# Fitting a minibinder to an HPt domain

How does a small protein cover a greasy patch bordered by charged and polar groups? That is the problem posed by this site on an HPt domain-containing protein from Eubacteriales, where leucines and methionine lie among arginines, lysine and asparagines.

The target sequence is: MNQEIKEELSAAGVNMKEALERLMNNEMLLERLLIKFKADKNFEGLEKALGEQKYEEAFHCAHTLKGVAGNLGMEKLMEADIVVVEKLRSQNYDGIETDMEAVRNAYTSVMDVIQKIG

The starting binder, a 63-residue helical design, is: DSEEEEQILKVIRHIIKSRPGDNYYLLKMIVDDIEDKEEKFSEKFLKKVLKMFKKYEKEDKKR

Computed backbone of the complex, before any changes:
């Protein structure tokens, strides 16, 4: 994985040092897991479930997305998603549309970079 | 590639030595990726990875 991509991932909110440390600085393995994230359906499922007011499904998607993002060092995405997870857990949906804008922005930022990896 | 396989095994061992349950999902992501790309890896490597993961799952459930 080249240095320009690493810099773009950091700009998109990925804590590259932490992500690499979890994998013993194995850049090849991190790259494989980021490419695998392209197929992750949790953000799409979260948006769909919220639009249909299926809050239990939305919680499952948001909670899973939090775990995946955290494991990959996607700090900005994880932090934005945590706000949504906690609102869904407490069944208090005030401002969740604004919170989802933050999730979408962070998700799109990291995904745009990941698309360049392969 | 045997070098890539050895490096992945080192990472898996490192993750297994960590005790927090949060590492289960990271390990599962790695194992799932290996299974999805099984044609890229030797059969011996695949069997070893799955054996290590199954053992880890048993020990994780005992907590």
């Amino acid at each position: 994985m080249n240095q320009e991509i690493k810099e773009e991932l950091s700009a998109a909110g990925v804590n590259m040092k932490e992500a690499l440390e979890r994998l013993m600085n194995n850049e090849m393995l991190l790259e494989r897991l980021l490419i695998k994230f392209k197929a992750d359906k949790n953000f799409e499922g979260l948006e769909k479930a919220l639009g249909e007011q299926k809050y239990e499904e939305a919680f499952h998607c948001a909670h899973t997305l939090k775990g995946v993002a955290g494991n990959l060092g996607m700090e900005k995405l994880m932090e934005a998603d945590i706000v949504v997870v906690e609102k869904l857990r407490s069944q208090n949906y005030d401002g969740i549309e604004t919170d989802m804008e933050a999730v979408r922005n962070a998700y799109t930022s990291v995904m745009d970079v990941i698309q360049k990896i392969g | 590639d045997s070098e890539e396989e050895e490096q992945i095994l080192k990472v898996i061992r490192h993750i297994i030595k960590s005790r927090p349950g949060d590492n289960y999902y990271l390990l599962k992501m790695i194992v799932d990726d290996i299974e999805d790309k099984e044609e890229k890896f030797s059969e011996k490597f695949l069997k070893k990875v799955l054996k290590m993961f199954k053992k880890y799952e048993k020990e994780d459930k005992k907590r």

Every structure and effect described here is predicted, and none comes from measurement. Each trial makes substitutions in the running best, the top design so far. Residues belong to the binder unless marked as the target's.

## 1. E4→Y and L26→H

In helix 1, E4 touches target M28 and forms a salt bridge with target R32. In helix 2, L26 rests against target L23 and N71. Do E4→Y and L26→H make a stronger binder, a weaker one, or no difference?

A far weaker one is predicted. No reliable bound arrangement emerges, so the new contacts are unknown. Losing the charge pair, placing polar histidine against leucine, or both could be responsible.

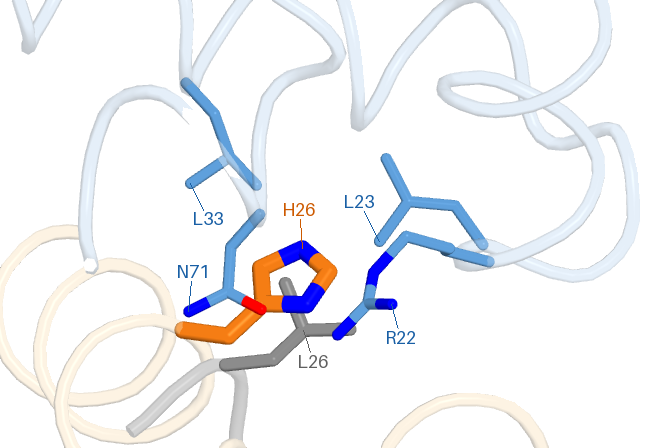
L26→H is shown near target R22, L23, L33 and N71, with the old side chain gray, the new one orange and target residues blue. Dashes in these pictures mark polar contacts in a single prediction; some don't hold up in repeat predictions, and the text doesn't count them.

## 2. E4→L and M29→R

E4 pairs with target R32, while M29 in helix 2 nestles among target L33, V68 and L72. Do E4→L and M29→R leave affinity intact?

No, predicted affinity drops. L4 still touches target M28 but cannot form the salt bridge, and R29 keeps only target V68. Arginine probably suits this oily patch poorly, though either substitution could explain the loss.

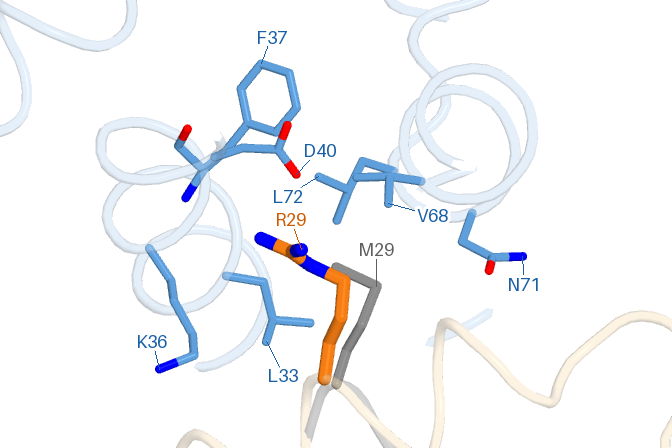
M29→R is shown with target residues including L33, V68 and L72.

## 3. K10→L

K10 in helix 1 only grazes target M24. What happens to binding with K10→L?

It is predicted to stay roughly unchanged. Leucine makes the same glancing contact, apparently burying too little surface to matter, and is not kept.

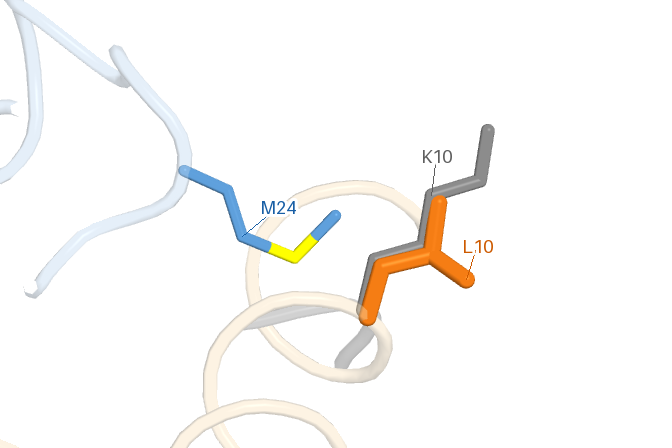
K10→L is shown beside target M24.

## 4. V11→Y and H14→I

In helix 1, V11 sits against target L23, M24, N26 and L29, and H14 touches target M24. Is binding preserved, improved or reduced after V11→Y and H14→I?

Modelled binding is greatly reduced. Y11 gains a hydrogen bond to target N26 but leaves target L23, while I14 retains target M24. Contacts also shift along helix 2, where I30 loses target L29. Tyrosine may be too bulky here, but its effect cannot be separated from losing histidine.

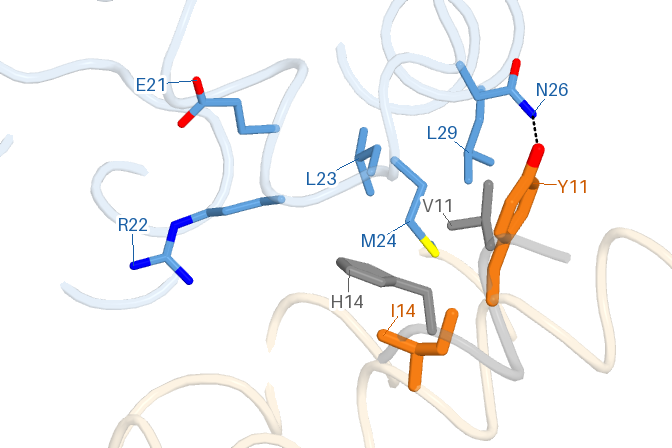
V11→Y and H14→I are shown with target E21, R22, L23, M24, N26 and L29.

## 5. K51→R

K51 in helix 3 has no lasting contact with the target. Where does K51→R belong: stronger binder, weaker binder or no change?

Essentially no change is predicted. Arginine keeps the charge and likewise finds no steady partner, so the starting design remains the running best.

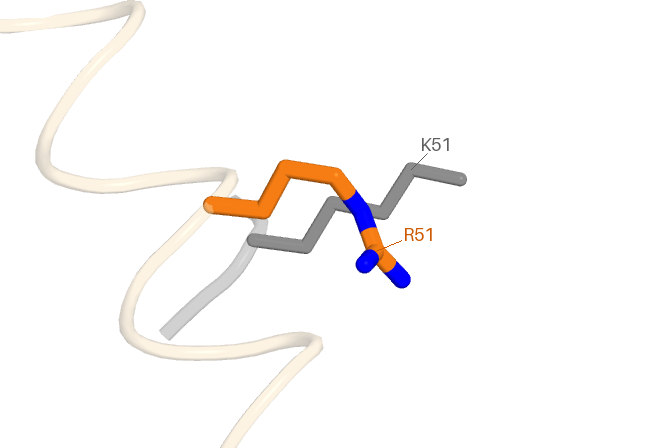
K51→R is shown with no target residue close enough to draw.

## 6. V11→I

V11 occupies the patch formed by target L23, M24, N26 and L29. Does V11→I leave affinity where it was?

No, predicted affinity increases, and this becomes the running best. Isoleucine touches the same residues, and its extra carbon may fill the space more snugly. Elsewhere, H14 gains a hydrogen bond to the backbone of target E21, the D22 backbone gains one to target N71, and Y25 meets target T64.

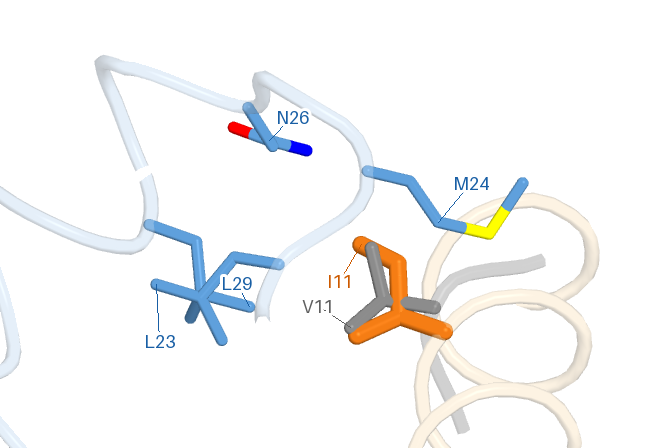
V11→I is shown among target L23, M24, N26 and L29.

## 7. D22→F and K48→E

Loop residue D22 hydrogen-bonds through its backbone to target N71, while K48 in helix 3 has no steady target partner. What happens if we go with D22→F and K48→E?

Computed binding gets much weaker. F22 keeps the backbone bond and adds contact with target R22, but Y25 and L26 lose their backbone bonds to target N71, and H14 loses its bond to target E21. The ring may displace its neighbors, although the charge reversal at 48 could contribute.

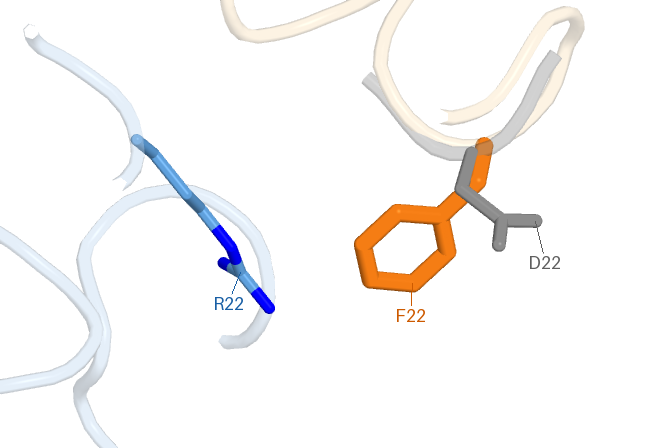
D22→F is shown beside target R22.

## 8. D22→N and K37→R

D22 has its backbone bond to target N71, and K37 in helix 2 lies near the similarly charged target R32. Is binding preserved, improved or reduced following D22→N and K37→R?

It is predicted to improve, and both substitutions join I11 in the running best. N22 keeps the backbone bond, and R37 lies against target R32 despite their like charges. H14 now touches target R22, Y25 target N71, and D33 target K36. A neutral residue at 22 or arginine's broader contact surface may help the interface settle, but neither is tested alone.

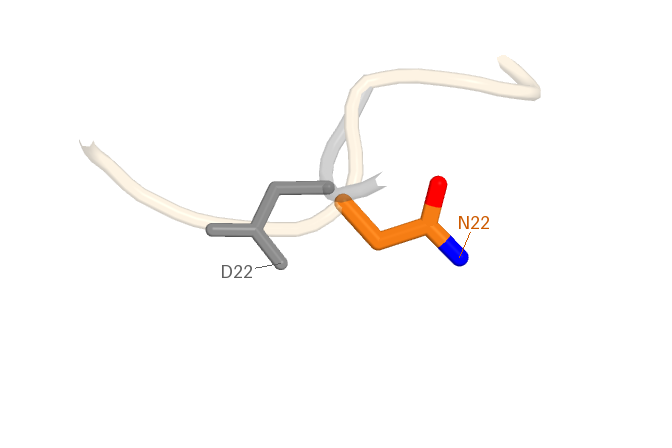
D22→N is shown with no target residue near enough to draw.

## 9. K54→N

K54 in helix 3 makes no persistent target contact. Does K54→N give a stronger binder, a weaker binder or no change?

The prediction is about the same, and the substitution is not kept. D32 picks up contact with target K36, but N54 stays outside the interface, which probably explains the indifference.

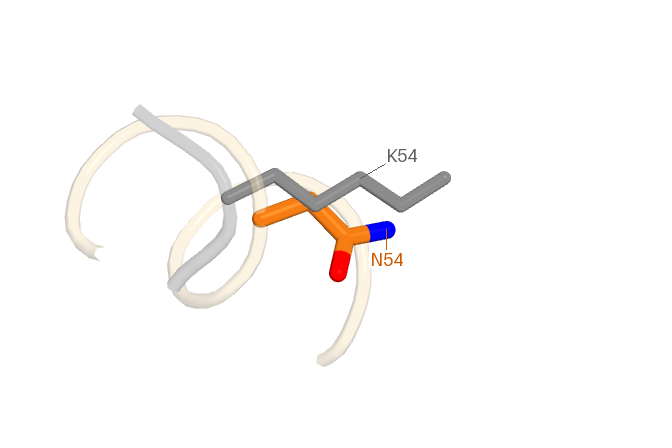
K54→N is shown without target residues, as none is nearby.

## 10. K10→R

K10 still just brushes target M24. Does K10→R leave affinity intact?

Yes, modelled affinity holds about level, and the running best stays. Arginine skims target M24 as lysine and leucine do, suggesting that this position is peripheral.

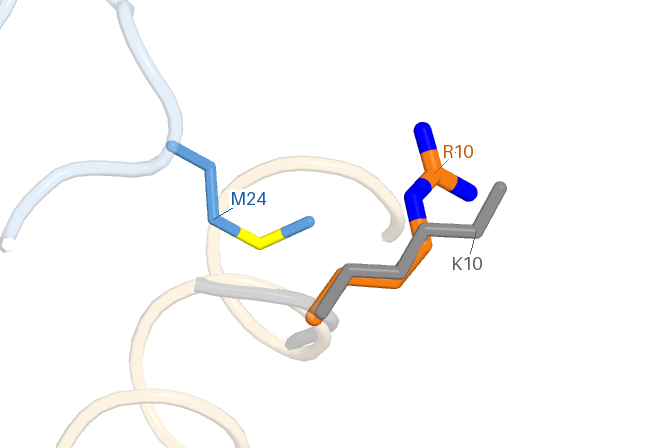
K10→R is shown next to target M24.

## 11. R19→G and Y25→I

Loop residue R19 has no steady target contact. Y25 in helix 2 spreads across target T64, G67, V68 and N71, and its backbone hydrogen-bonds to that asparagine. What happens to binding with R19→G and Y25→I?

It is predicted to weaken. I25 reaches only target G67 and V68, H14 loses its bond to target E21, and both H14 and L26 lose target R22. The missing ring is a plausible cause, though glycine may also loosen the loop.

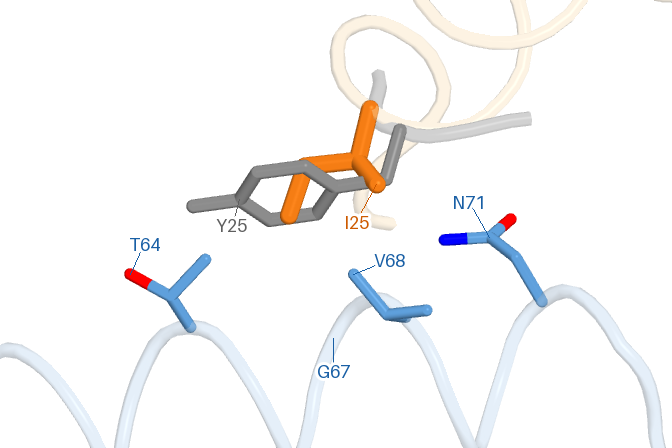
Y25→I is shown with target T64, G67, V68 and N71.

## 12. Y25→I

Y25 again starts against target T64, G67, V68 and N71. Is binding preserved, improved or reduced by Y25→I alone?

Predicted binding is reduced, so a loss does not require the glycine. I25 again gives up target T64 and N71, and neighboring L26 loses its backbone bond to target N71. Isoleucine seems too short to span the surface that tyrosine covers.

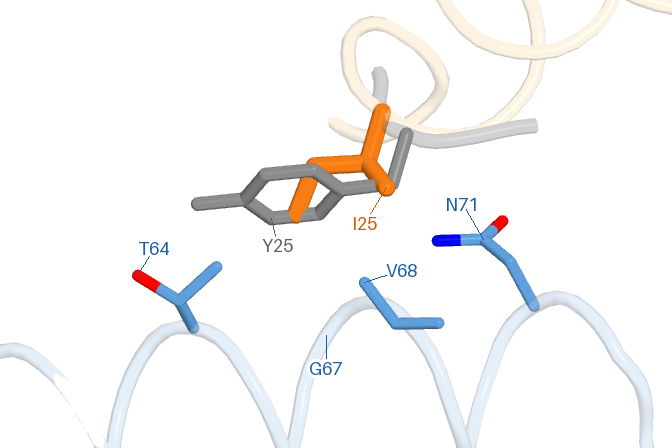
The single substitution Y25→I is shown beside target T64, G67, V68 and N71.

## 13. S2→K and Y25→I

S2, early in helix 1, has no regular target partner, while Y25 covers the patch around target G67. Which bin fits S2→K with Y25→I: stronger, weaker or no change?

Weaker, by prediction. K2 finds no steady contact, and the contacts lost match those for Y25→I alone, which is therefore the likely cause.

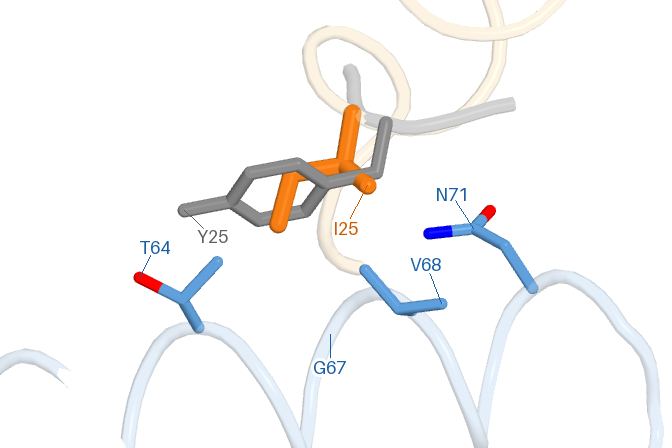
Y25→I is shown facing target T64, G67, V68 and N71.

## 14. H14→D and R37→Y

H14 touches target R22 and M24 and hydrogen-bonds to the backbone of target E21. R37 leans on target R32. Do H14→D and R37→Y leave affinity intact?

No, predicted affinity drops sharply. Y37 still touches target R32, but D14 keeps only target M24. Y25 also loses target G67 and V68 and its bond to target N71. Charged aspartate lacks histidine's ring and side-chain hydrogen bond donor, which may explain the drop, though R37→Y could share the blame.

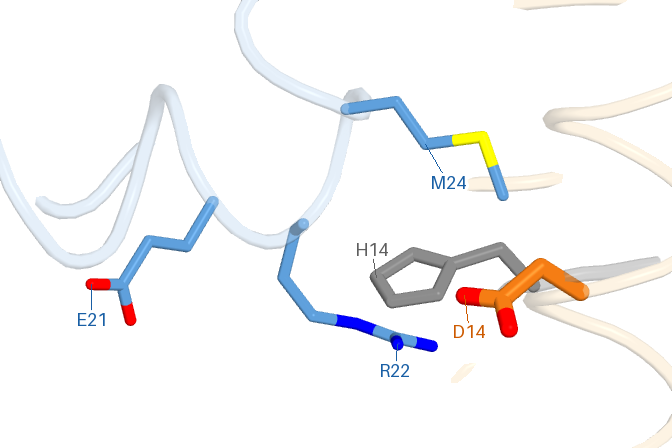
H14→D is shown with target E21, R22 and M24.

## 15. Y25→V

Y25 spans target T64, G67, V68 and N71. What happens to binding if we choose Y25→V?

Computed binding gets weaker. Valine touches only target V68, and the backbones of N22 and L26 lose their bonds to target N71. As with isoleucine, a short branched side chain appears unable to stand in for the ring.

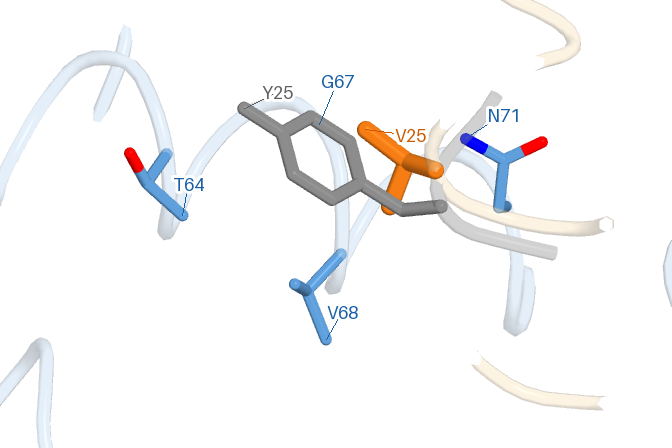
Y25→V is shown with target T64, G67, V68 and N71.

## 16. I15→D

I15 in helix 1 makes only light contact with target R22 and L23. Is binding preserved, improved or reduced following I15→D?

A large reduction is predicted. D15 has no steady target contact, Y25 loses its hold on target N71, and L26 parts from target R22. The faint contacts of I15 do not explain so large an effect. It may support the binder's own packing, which a charge would disturb.

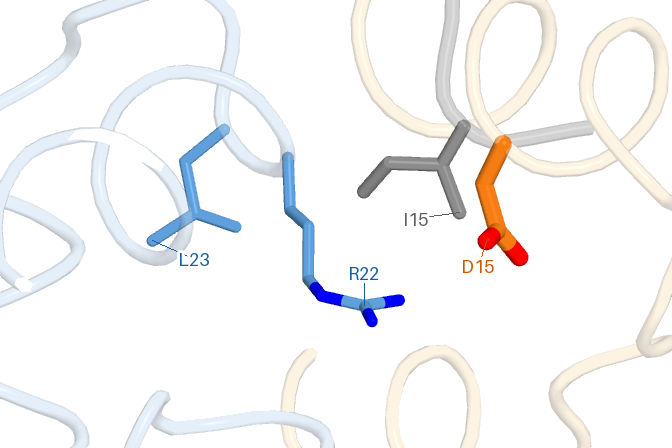
I15→D is shown near target R22 and L23.

## What this target wants from a binder

The best design overall comes from trial 8 and carries V11→I, D22→N and K37→R. It is predicted to bind far better than the start, with a confidently modelled interface.

Its sequence is: DSEEEEQILKIIRHIIKSRPGNNYYLLKMIVDDIEDREEKFSEKFLKKVLKMFKKYEKEDKKR

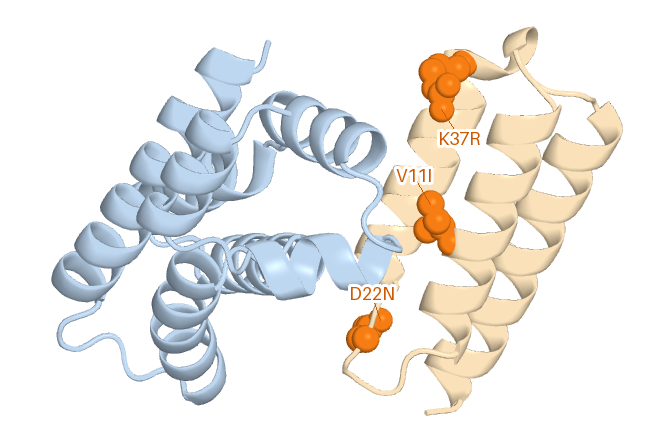
The final complex is shown with the target pale blue, the binder pale orange and the side chains from V11→I, D22→N and K37→R as orange spheres.

The predictions favor a closely fitted hydrophobic center. Isoleucine suits position 11, against target L23, M24 and L29, while L26, M29 and I30 cover the neighboring leucine-rich surface. At 25, tyrosine's broad ring does better than isoleucine or valine.

Around that center, the favored design makes polar contacts. H14 bonds to the backbone of target E21, and the backbones of N22, Y25 and L26 bond to target N71. Acidic E4 and D33 pair with target R32, and D36 with target K36. N22 and R37 are supported only as a pair.

The predictions argue directly against aspartate at 15 and short branched side chains at 25. Less certainly, because the substitutions come in pairs, they discourage bulky rings at 11, 22 and 37, histidine at 26, arginine at 29, and replacing E4 or H14. The substitutions tried at 10, 51 and 54 are expected to make little difference.